An exposed β-strand beside a helix poses a double chemical problem. The strand's backbone needs hydrogen-bond partners in the proper register, while the neighbouring surface needs side chains that can cover its nonpolar parts without stranding its polar ones. The target here, a TonB C-terminal domain-containing protein, presents such a site to a 69-residue minibinder. All structures and effects on binding described here are computed predictions, not laboratory measurements.

Target sequence: MASAGNKRTSRRGWRPLAWLLGLLALGSASVSAQDAPAHWMAYAASVSGELQQRLQQEQDPHAQRLLAWLQEHPDAPAPLVVSVWVAGDGAISKLEFDSLGDAQVDADLRAALQATPLPAAPPKDMRQPLRLGLTLTQ

Starting binder: QEYLDFQENENGWAYIWAYHKGEIWVHSFRGDKETIERWKKNPKARELAWKFVDGEISLEEFLREAEKQ

Here is the predicted structure of the unmutated complex.
């Protein structure tokens, strides 16, 4: 049973929130150009990289407070999972994540990630949201 | 169709990219290019990544076990 619950015990693999009972990966060895277009992959990876960089900006007090908090909370989610919707102009129109258990830290995460539009617009055919597991290990 | 691959880029990040149950997932971690290229060619590393994406092992456990490959 793939529960969509938000569990505080994050190290259990951040729980397969959308798991279908392991959709039979009958096509897992089957390579189809339409299943996972390379340009979706490239864009999603670029977004993940951009957000990783935002969280490591030494000049951003929101990012710095978040990183300090994470170092002091080893039971915090790892990876930190965020869902990102991107508008046609590159703005993050919606950002969702399970609360880290501290309202100020949640606000810092949101401020750090949503402060500016992404540098590129998403492909028009790309599914959204992008589900991003961000790893903030030092 | 479900799909998983490894990717690295020039900013020092590596990724497990998955299209799983109709959703695009990207899981970031630190990794070097040689390691990622090795994992891309190794069915065991790919099997471990699927276990991570399915929630059977943690990212930390994936990294530890995949490094042995």
């Amino acid at each position: 049973m793939a529960s969509a619950g938000n569990k505080r015990t994050s190290r259990r693999g951040w729980r397969p929130l959308a798991w279908l009972l392991g959709l039979l990966a009958l096509g897992s060895a089957s390579v189809s150009a339409q299943d996972a277009p390379a340009h979706w992959m490239a864009y999603a990876a670029s977004v993940s990289g951009e957000l990783q960089q935002r969280l490591q900006q030494e000049q951003d007090p929101h990012a710095q407070r978040l990183l300090a908090w994470l170092q002091e909370h080893p039971d915090a989610p790892a990876p930190l999972v965020v869902s990102v919707w991107v508008a046609g102009d590159g703005a993050i129109s919606k950002l969702e994540f399970d609360s880290l258990g501290d309202a100020q830290v949640d606000a810092d995460l949101r401020a750090a990630l949503q402060a500016t539009p992404l540098p590129a617009a998403p492909p028009k055919d790309m599914r959204q949201p992008l589900r991003l597991g961000l790893t903030l290990t030092q | 169709q479900e799909y998983l691959d490894f990717q690295e880029n020039e900013n020092g990040w590596a990724y497990i990219w998955a299209y799983h149950k109709g959703e695009i997932w990207v899981h970031s971690f630190r990794g070097d290019k040689e390691t990622i290229e090795r994992w891309k060619k190794n069915p065991k590393a790919r099997e471990l990544a699927w276990k991570f994406v399915d929630g059977e092992i943690s990212l930390e456990e994936f990294l530890r076990e995949a490094e042995k490959q």

The binder's third strand pairs with the target through the backbones of Ile24, Val26 and Ser28, which meet target Arg131, Gly133 and Thr135. Its second strand lays Trp13, Tyr15, Trp17 and Tyr19 along the target helix. Each variant is made from the running best, initially this starting design.

E2R/Y15M/I24V/F52V comes out far behind in the prediction. Val24, a carbon shorter than isoleucine, keeps target Met126 but loses Trp40 and Leu130, while Met15 loses target Ser48, and the binder shifts. Positions 2 and 52 have no stable contact before or after. Poorer packing is a plausible cause, although no single substitution can be blamed.

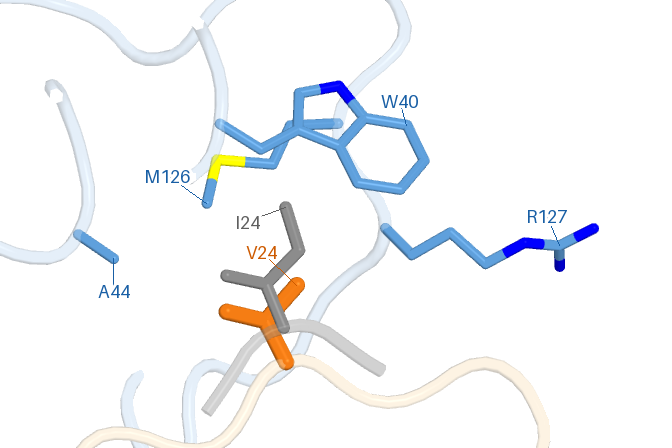
I24V near target Trp40 and Met126, with the old binder overlaid on the new pose, the old side chain gray, the new one orange and target residues blue. Throughout, dashed lines are the polar contacts of just the one model drawn; the description keeps to bonds found in a majority of the models.

E2N/W13Q/Y19S/D54W is predicted to impair binding severely. The variant cannot be placed reliably, so its contacts are unknown. It removes two aromatic groups that may help seat the binder: Trp13, against target Gln52 and Thr135, and Tyr19, against target Trp40 and Arg127.

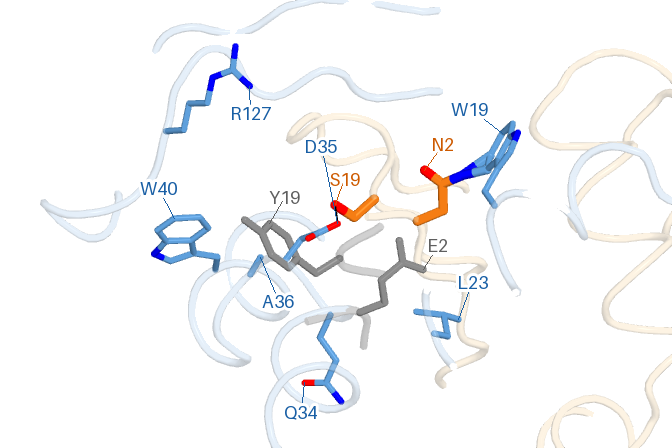
Y19S and E2N, with target residues including Ala36, Trp40 and Arg127.

With Q1M/Y19F/G22A/V53A, the modelled interaction gets much weaker. Phe19 still lies against target Trp40 and Arg127 but lacks the hydroxyl for hydrogen bonding to the arginine. In a shifted pose, Met1, Ala22 and Ala53 gain contacts with target Ala33, Arg127 and Trp14, respectively. Added contacts evidently do not guarantee improvement, and the responsible substitution remains unclear.

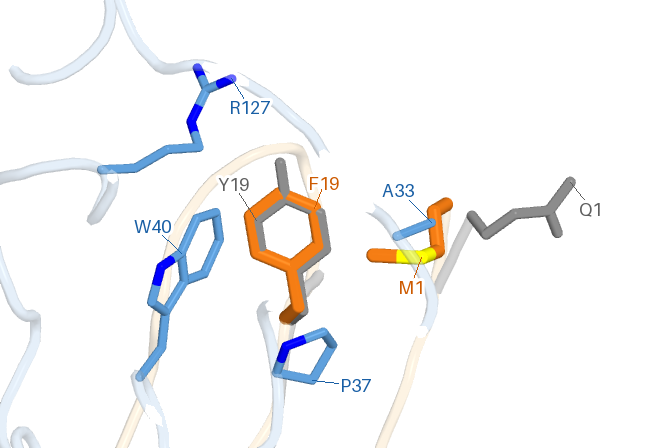
Y19F and Q1M near target Ala33, Trp40 and Arg127, with the old binder overlaid on the new pose.

Y19S/I24Y/H27T/F52W is predicted to destabilize the complex greatly, and no dependable binding arrangement emerges. Serine removes the ring at position 19, while tyrosine may be too bulky for the space Ile24 fills among target Trp40, Met126 and Leu130. Neither effect is isolated.

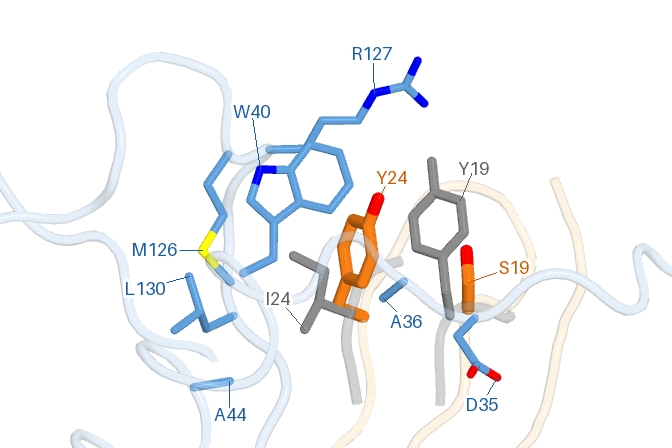
I24Y and Y19S among target Trp40, Met126, Arg127 and Leu130.

W17R comes out ahead in the prediction and becomes the running best. On the second strand, tryptophan touches target Trp40 and Met41, whereas arginine keeps only Met41. The binder resettles, however: Ile24 reaches target Met41, Val26 reaches target Ala45, and the Gly22 backbone hydrogen-bonds to target Arg127. Exchanging a rigid ring system for a flexible chain may let the neighbouring strand fit more closely.

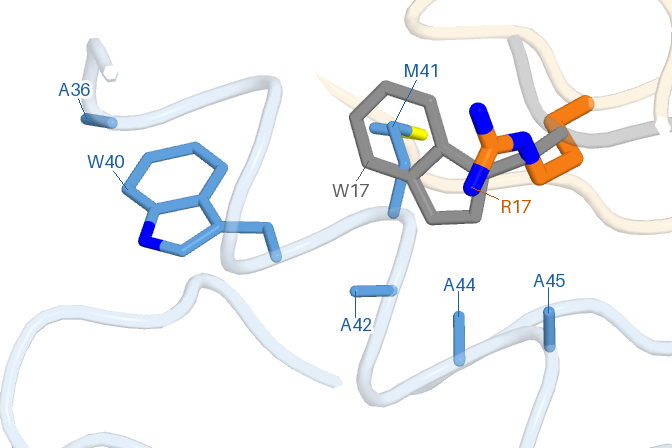
W17R beside target Trp40, Met41 and Ala45.

Y15F leaves predicted binding essentially unchanged and is not kept. Phenylalanine rests on target Ala45, Ser48 and Gly49, which tyrosine only grazes, but binder Ser28 loses its hydrogen bond to the target Thr135 backbone. Gain and loss may cancel.

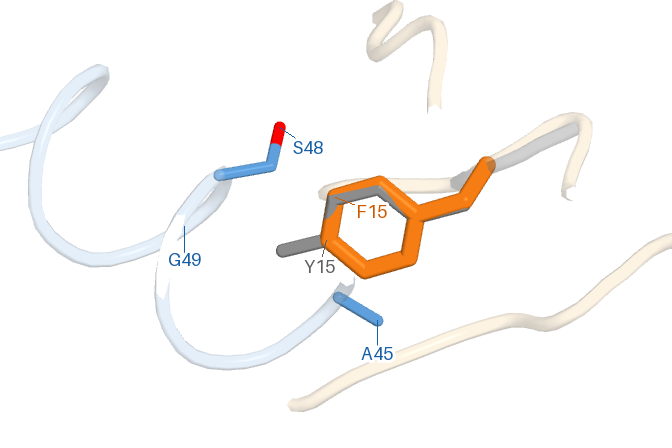
Y15F at target Ala45, Ser48 and Gly49, with the old binder overlaid on the new pose.

W25I comes out about level in the prediction, so Trp25 stays. Isoleucine at this third-strand position keeps contact with target Arg131 and gives up Val81, suggesting that the indole's extra reach contributes little.

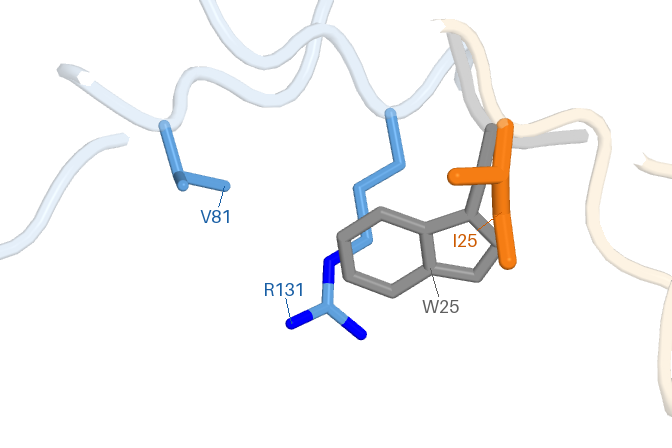
W25I beside target Val81 and Arg131.

D54N makes no appreciable difference to the modelled interaction and is set aside. Neither side chain at this second-helix position engages the target consistently, so removing the charge costs no contact.

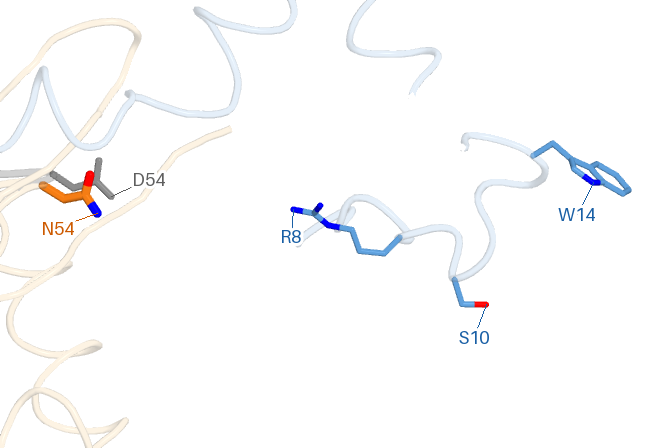
D54N with target Arg8, Ser10 and Trp14.

S28F is predicted to impair binding sharply. The serine hydroxyl hydrogen-bonds to target Gln52 and the backbone of target Gly133 and Thr135. Phenylalanine preserves the main-chain bonds but trades those of the hydroxyl for packing against target Ser48, Gly49 and Gln52. The binder moves, and its Glu23 loses a salt bridge to target Arg131. This spot appears to suit a small polar group.

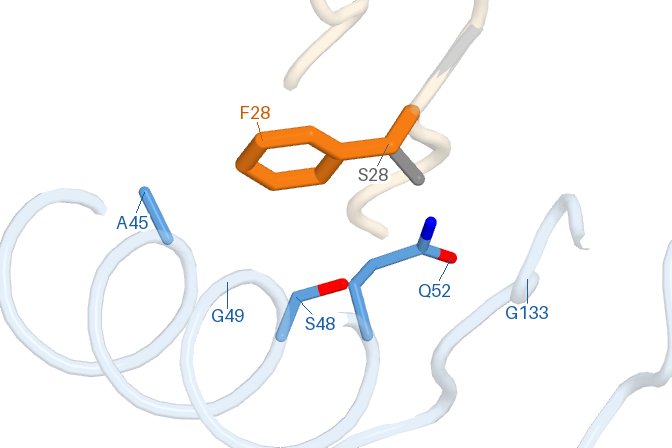
S28F near target Ser48, Gln52 and Gly133, with the old binder overlaid on the new pose.

With G22E, predicted binding holds steady, and glycine is retained. The loop keeps its backbone hydrogen bond to target Arg127 and adds a salt bridge to it. Exposed ion pairs often yield little because both charges are already well hydrated, which may apply here.

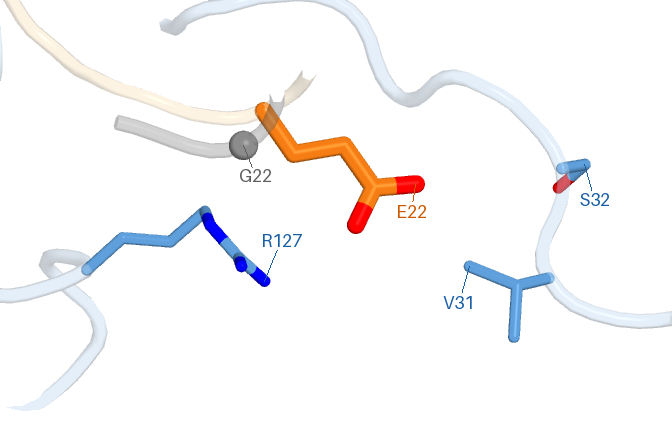
G22E near target Val31, Ser32 and Arg127.

H27Y is predicted to stabilize the complex and is carried forward. Histidine on the third strand only brushes target Gly133, whereas tyrosine lies against both Gly133 and Pro79. Binder Tyr15 also gains contact with target Ser48. Aromatic rings pack well on proline and on the exposed backbone of glycine, so the larger ring probably covers this patch better.

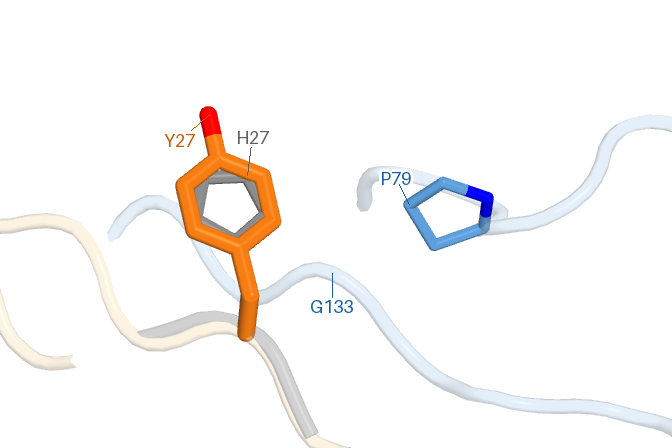
H27Y beside target Pro79 and Gly133.

Q1D has a neutral predicted effect and is not adopted. At the binder's amino terminus, glutamine has no lasting partner and aspartate merely skims target Gln34. Binder Trp25 loses target Val81, again without evident cost.

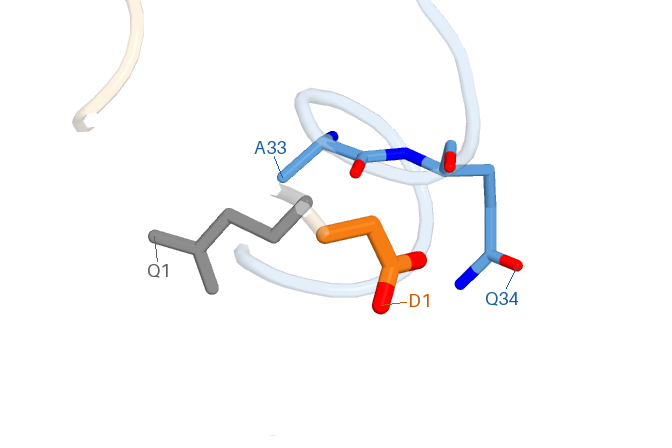
Q1D near target Ala33 and Gln34.

For L59M, the modelled interaction is about as strong as before, and leucine remains. Leu59 in the third helix rests on target Pro79, while methionine makes only glancing contact with target Ala78 and Pro79. This peripheral packing seems tolerant of some loosening.

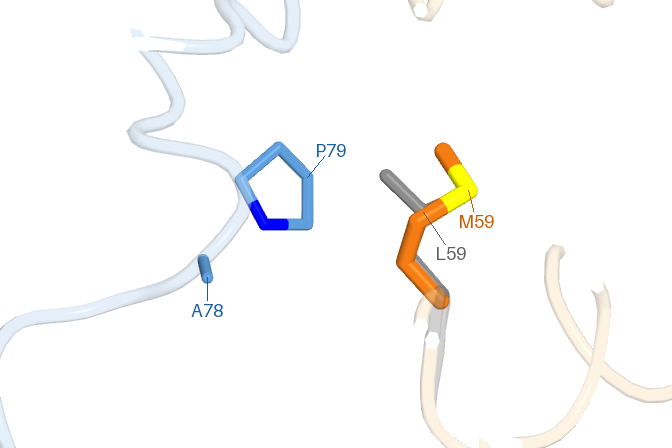
L59M at target Ala78 and Pro79, with the old binder overlaid on the new pose.

Y19K falls far behind in the prediction. Tyrosine covers target Trp40 and Arg127, but lysine finds no stable partner, and binder Ile24 also loses target Met126 and Arg127. This single substitution shows that position 19 matters. Its ring probably supports the surrounding packing, and a positive charge near the arginine may add to the penalty.

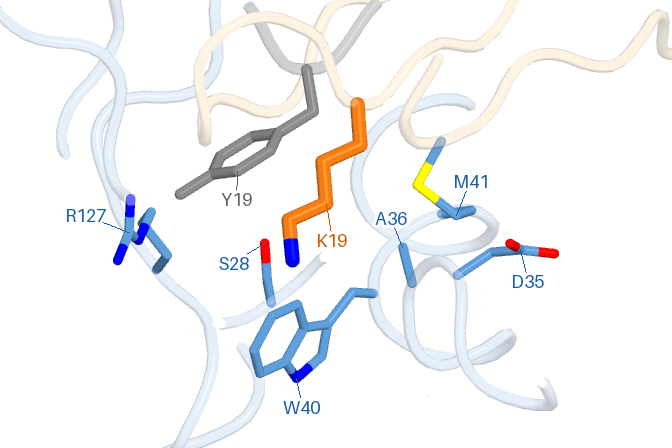
Y19K with target Asp35, Ala36, Trp40 and Arg127.

Y3F/I24Q/V26I/F29H is predicted to destabilize the complex severely, leaving no trustworthy pose to inspect. Glutamine brings a polar amide to the largely nonpolar surroundings of Ile24, and isoleucine may crowd the space Val26 occupies against target Ala44, Ala45, Ser48 and Leu132. The other substitutions could also contribute.

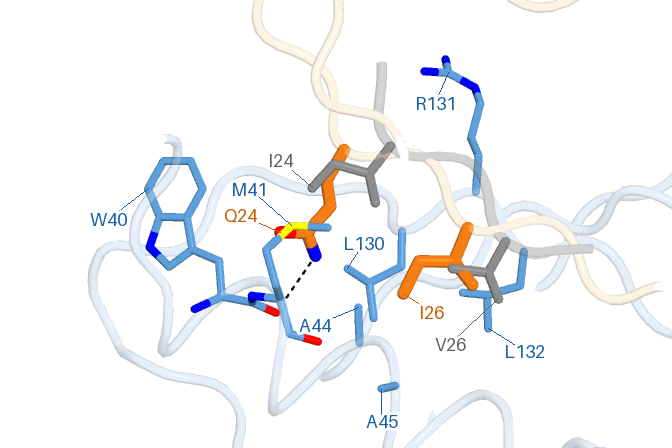
I24Q and V26I among target Trp40, Ala44, Leu130 and Leu132.

With Q1D/Q7T/Y15F/N42S, the modelled interaction gets stronger, and all four substitutions enter the running best. Phe15 covers target Ala45, Ser48 and Gly49, where tyrosine packs only against Ser48. Asp1 and Thr7 touch the target lightly, and Ser42 has no stable contact. Elsewhere, binder Trp50 and Asp54 engage target Arg8 through packing and a salt bridge, respectively, and Ser28 exchanges its bond to the target Thr135 backbone for one to Ser48. Since Q1D and Y15F are each neutral in earlier variants, the gain may depend on the combination or the changed background.

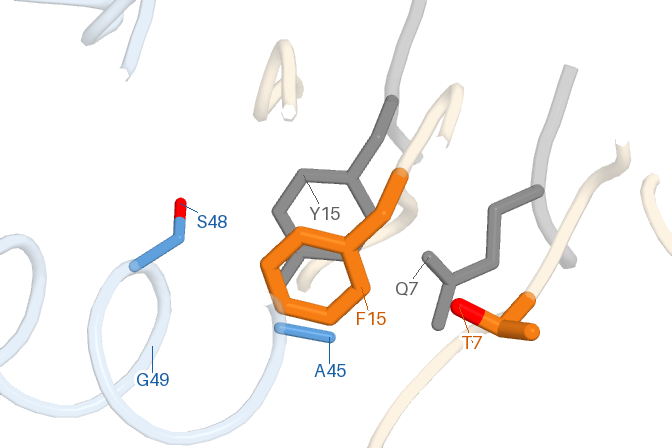
Y15F and Q7T along target Ala45, Ser48 and Gly49.

The reversion F15Y is predicted to impair binding, so Phe15 stays. Restoring the hydroxyl removes packing on target Ala45 and Gly49, and binder Ser28 switches its hydrogen bond from target Ser48 back to the Thr135 backbone. Phenylalanine therefore contributes in this background, perhaps because a plain ring sits more easily on these small helix residues.

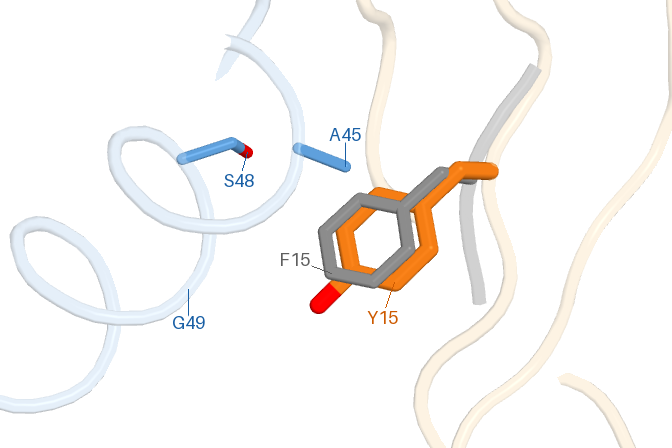
F15Y beside target Ala45, Ser48 and Gly49.

F15Y/Y19H/E23D/D54S makes the modelled interaction far weaker. The pose changes, Tyr15 again covers less of the helix, and His19 keeps target Ala36 but loses Asp35 and Arg127. Ser54 cannot form the salt bridge to target Arg8, although Asp23 preserves the one to target Arg131. Several losses probably add together.

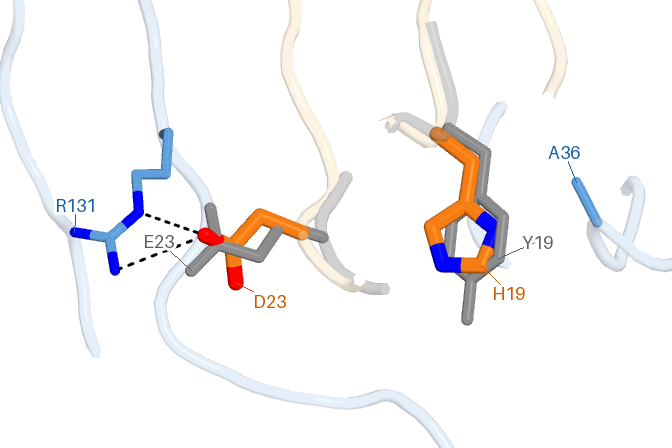
Y19H and E23D near target Ala36 and Arg131, with the old binder overlaid on the new pose.

Y3R/W13R/W25Q/S28H comes out far behind in the prediction. Arg3 keeps target Met41 and Gln25 keeps target Arg131, but Arg13 leaves target Gln52 for Gln138. His28 still bonds to target Ser48 yet loses the hydrogen bonds to Gln52 and Thr135. As the binder shifts, Phe15 loses target Ser48 and Gly49, and Tyr27 loses target Pro79. Crowding at position 28 would agree with S28F, though it is not isolated here.

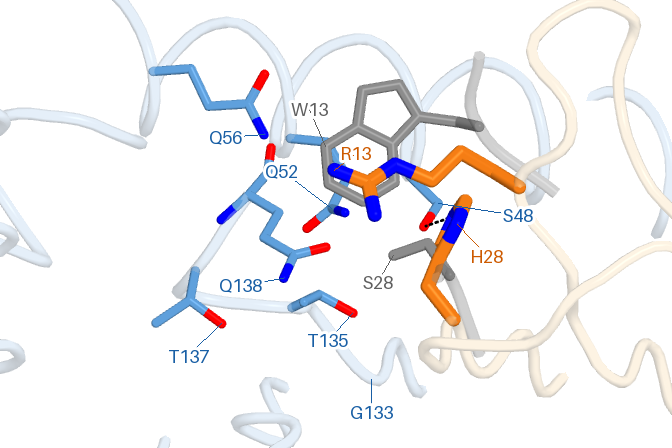
S28H and W13R with target Ser48, Gln52, Thr135 and Gln138.

The best design overall carries Q1D/Q7T/Y15F/W17R/H27Y/N42S. It comes out far ahead of the starting binder in the prediction, with a confidently modelled interface.

Final binder: DEYLDFTENENGWAFIRAYHKGEIWVYSFRGDKETIERWKKSPKARELAWKFVDGEISLEEFLREAEKQ

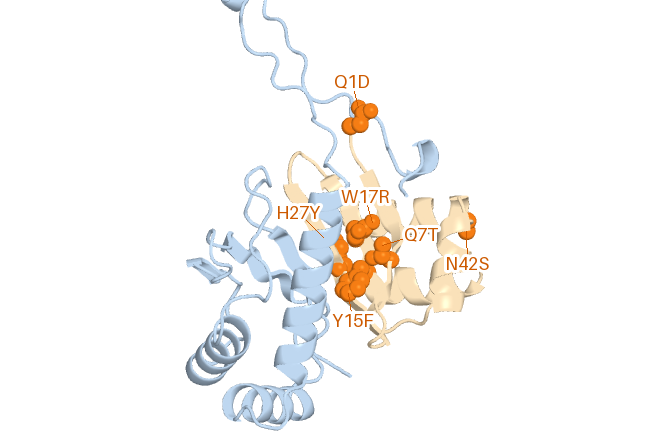
The whole final complex, with the target pale blue, the binder pale orange and side chains that differ from the start as orange spheres.

The predictions favor a binder strand paired with target Arg131 through Thr135 and carrying closely fitted side chains. Ile24 fills the space by target Trp40, Met126 and Leu130, and Val26 sits between helix and strand, although both are varied only alongside other substitutions. Position 28 is best served by a small hydrogen-bonding serine. Around this core, the favored residues are aromatic: Tyr19 against target Arg127, Tyr27 against target Pro79 and Gly133, and, in the final background, Phe15 against target Ala45, Ser48 and Gly49. At position 17, flexible arginine is preferred to tryptophan.

The clearest things to avoid are a bulky ring at position 28 and lysine in place of Tyr19. Variants that shrink, enlarge or add polarity to position 24 also fare poorly. An extra salt bridge from position 22, or modest changes in packing at positions 25 and 59, has little predicted effect on binding.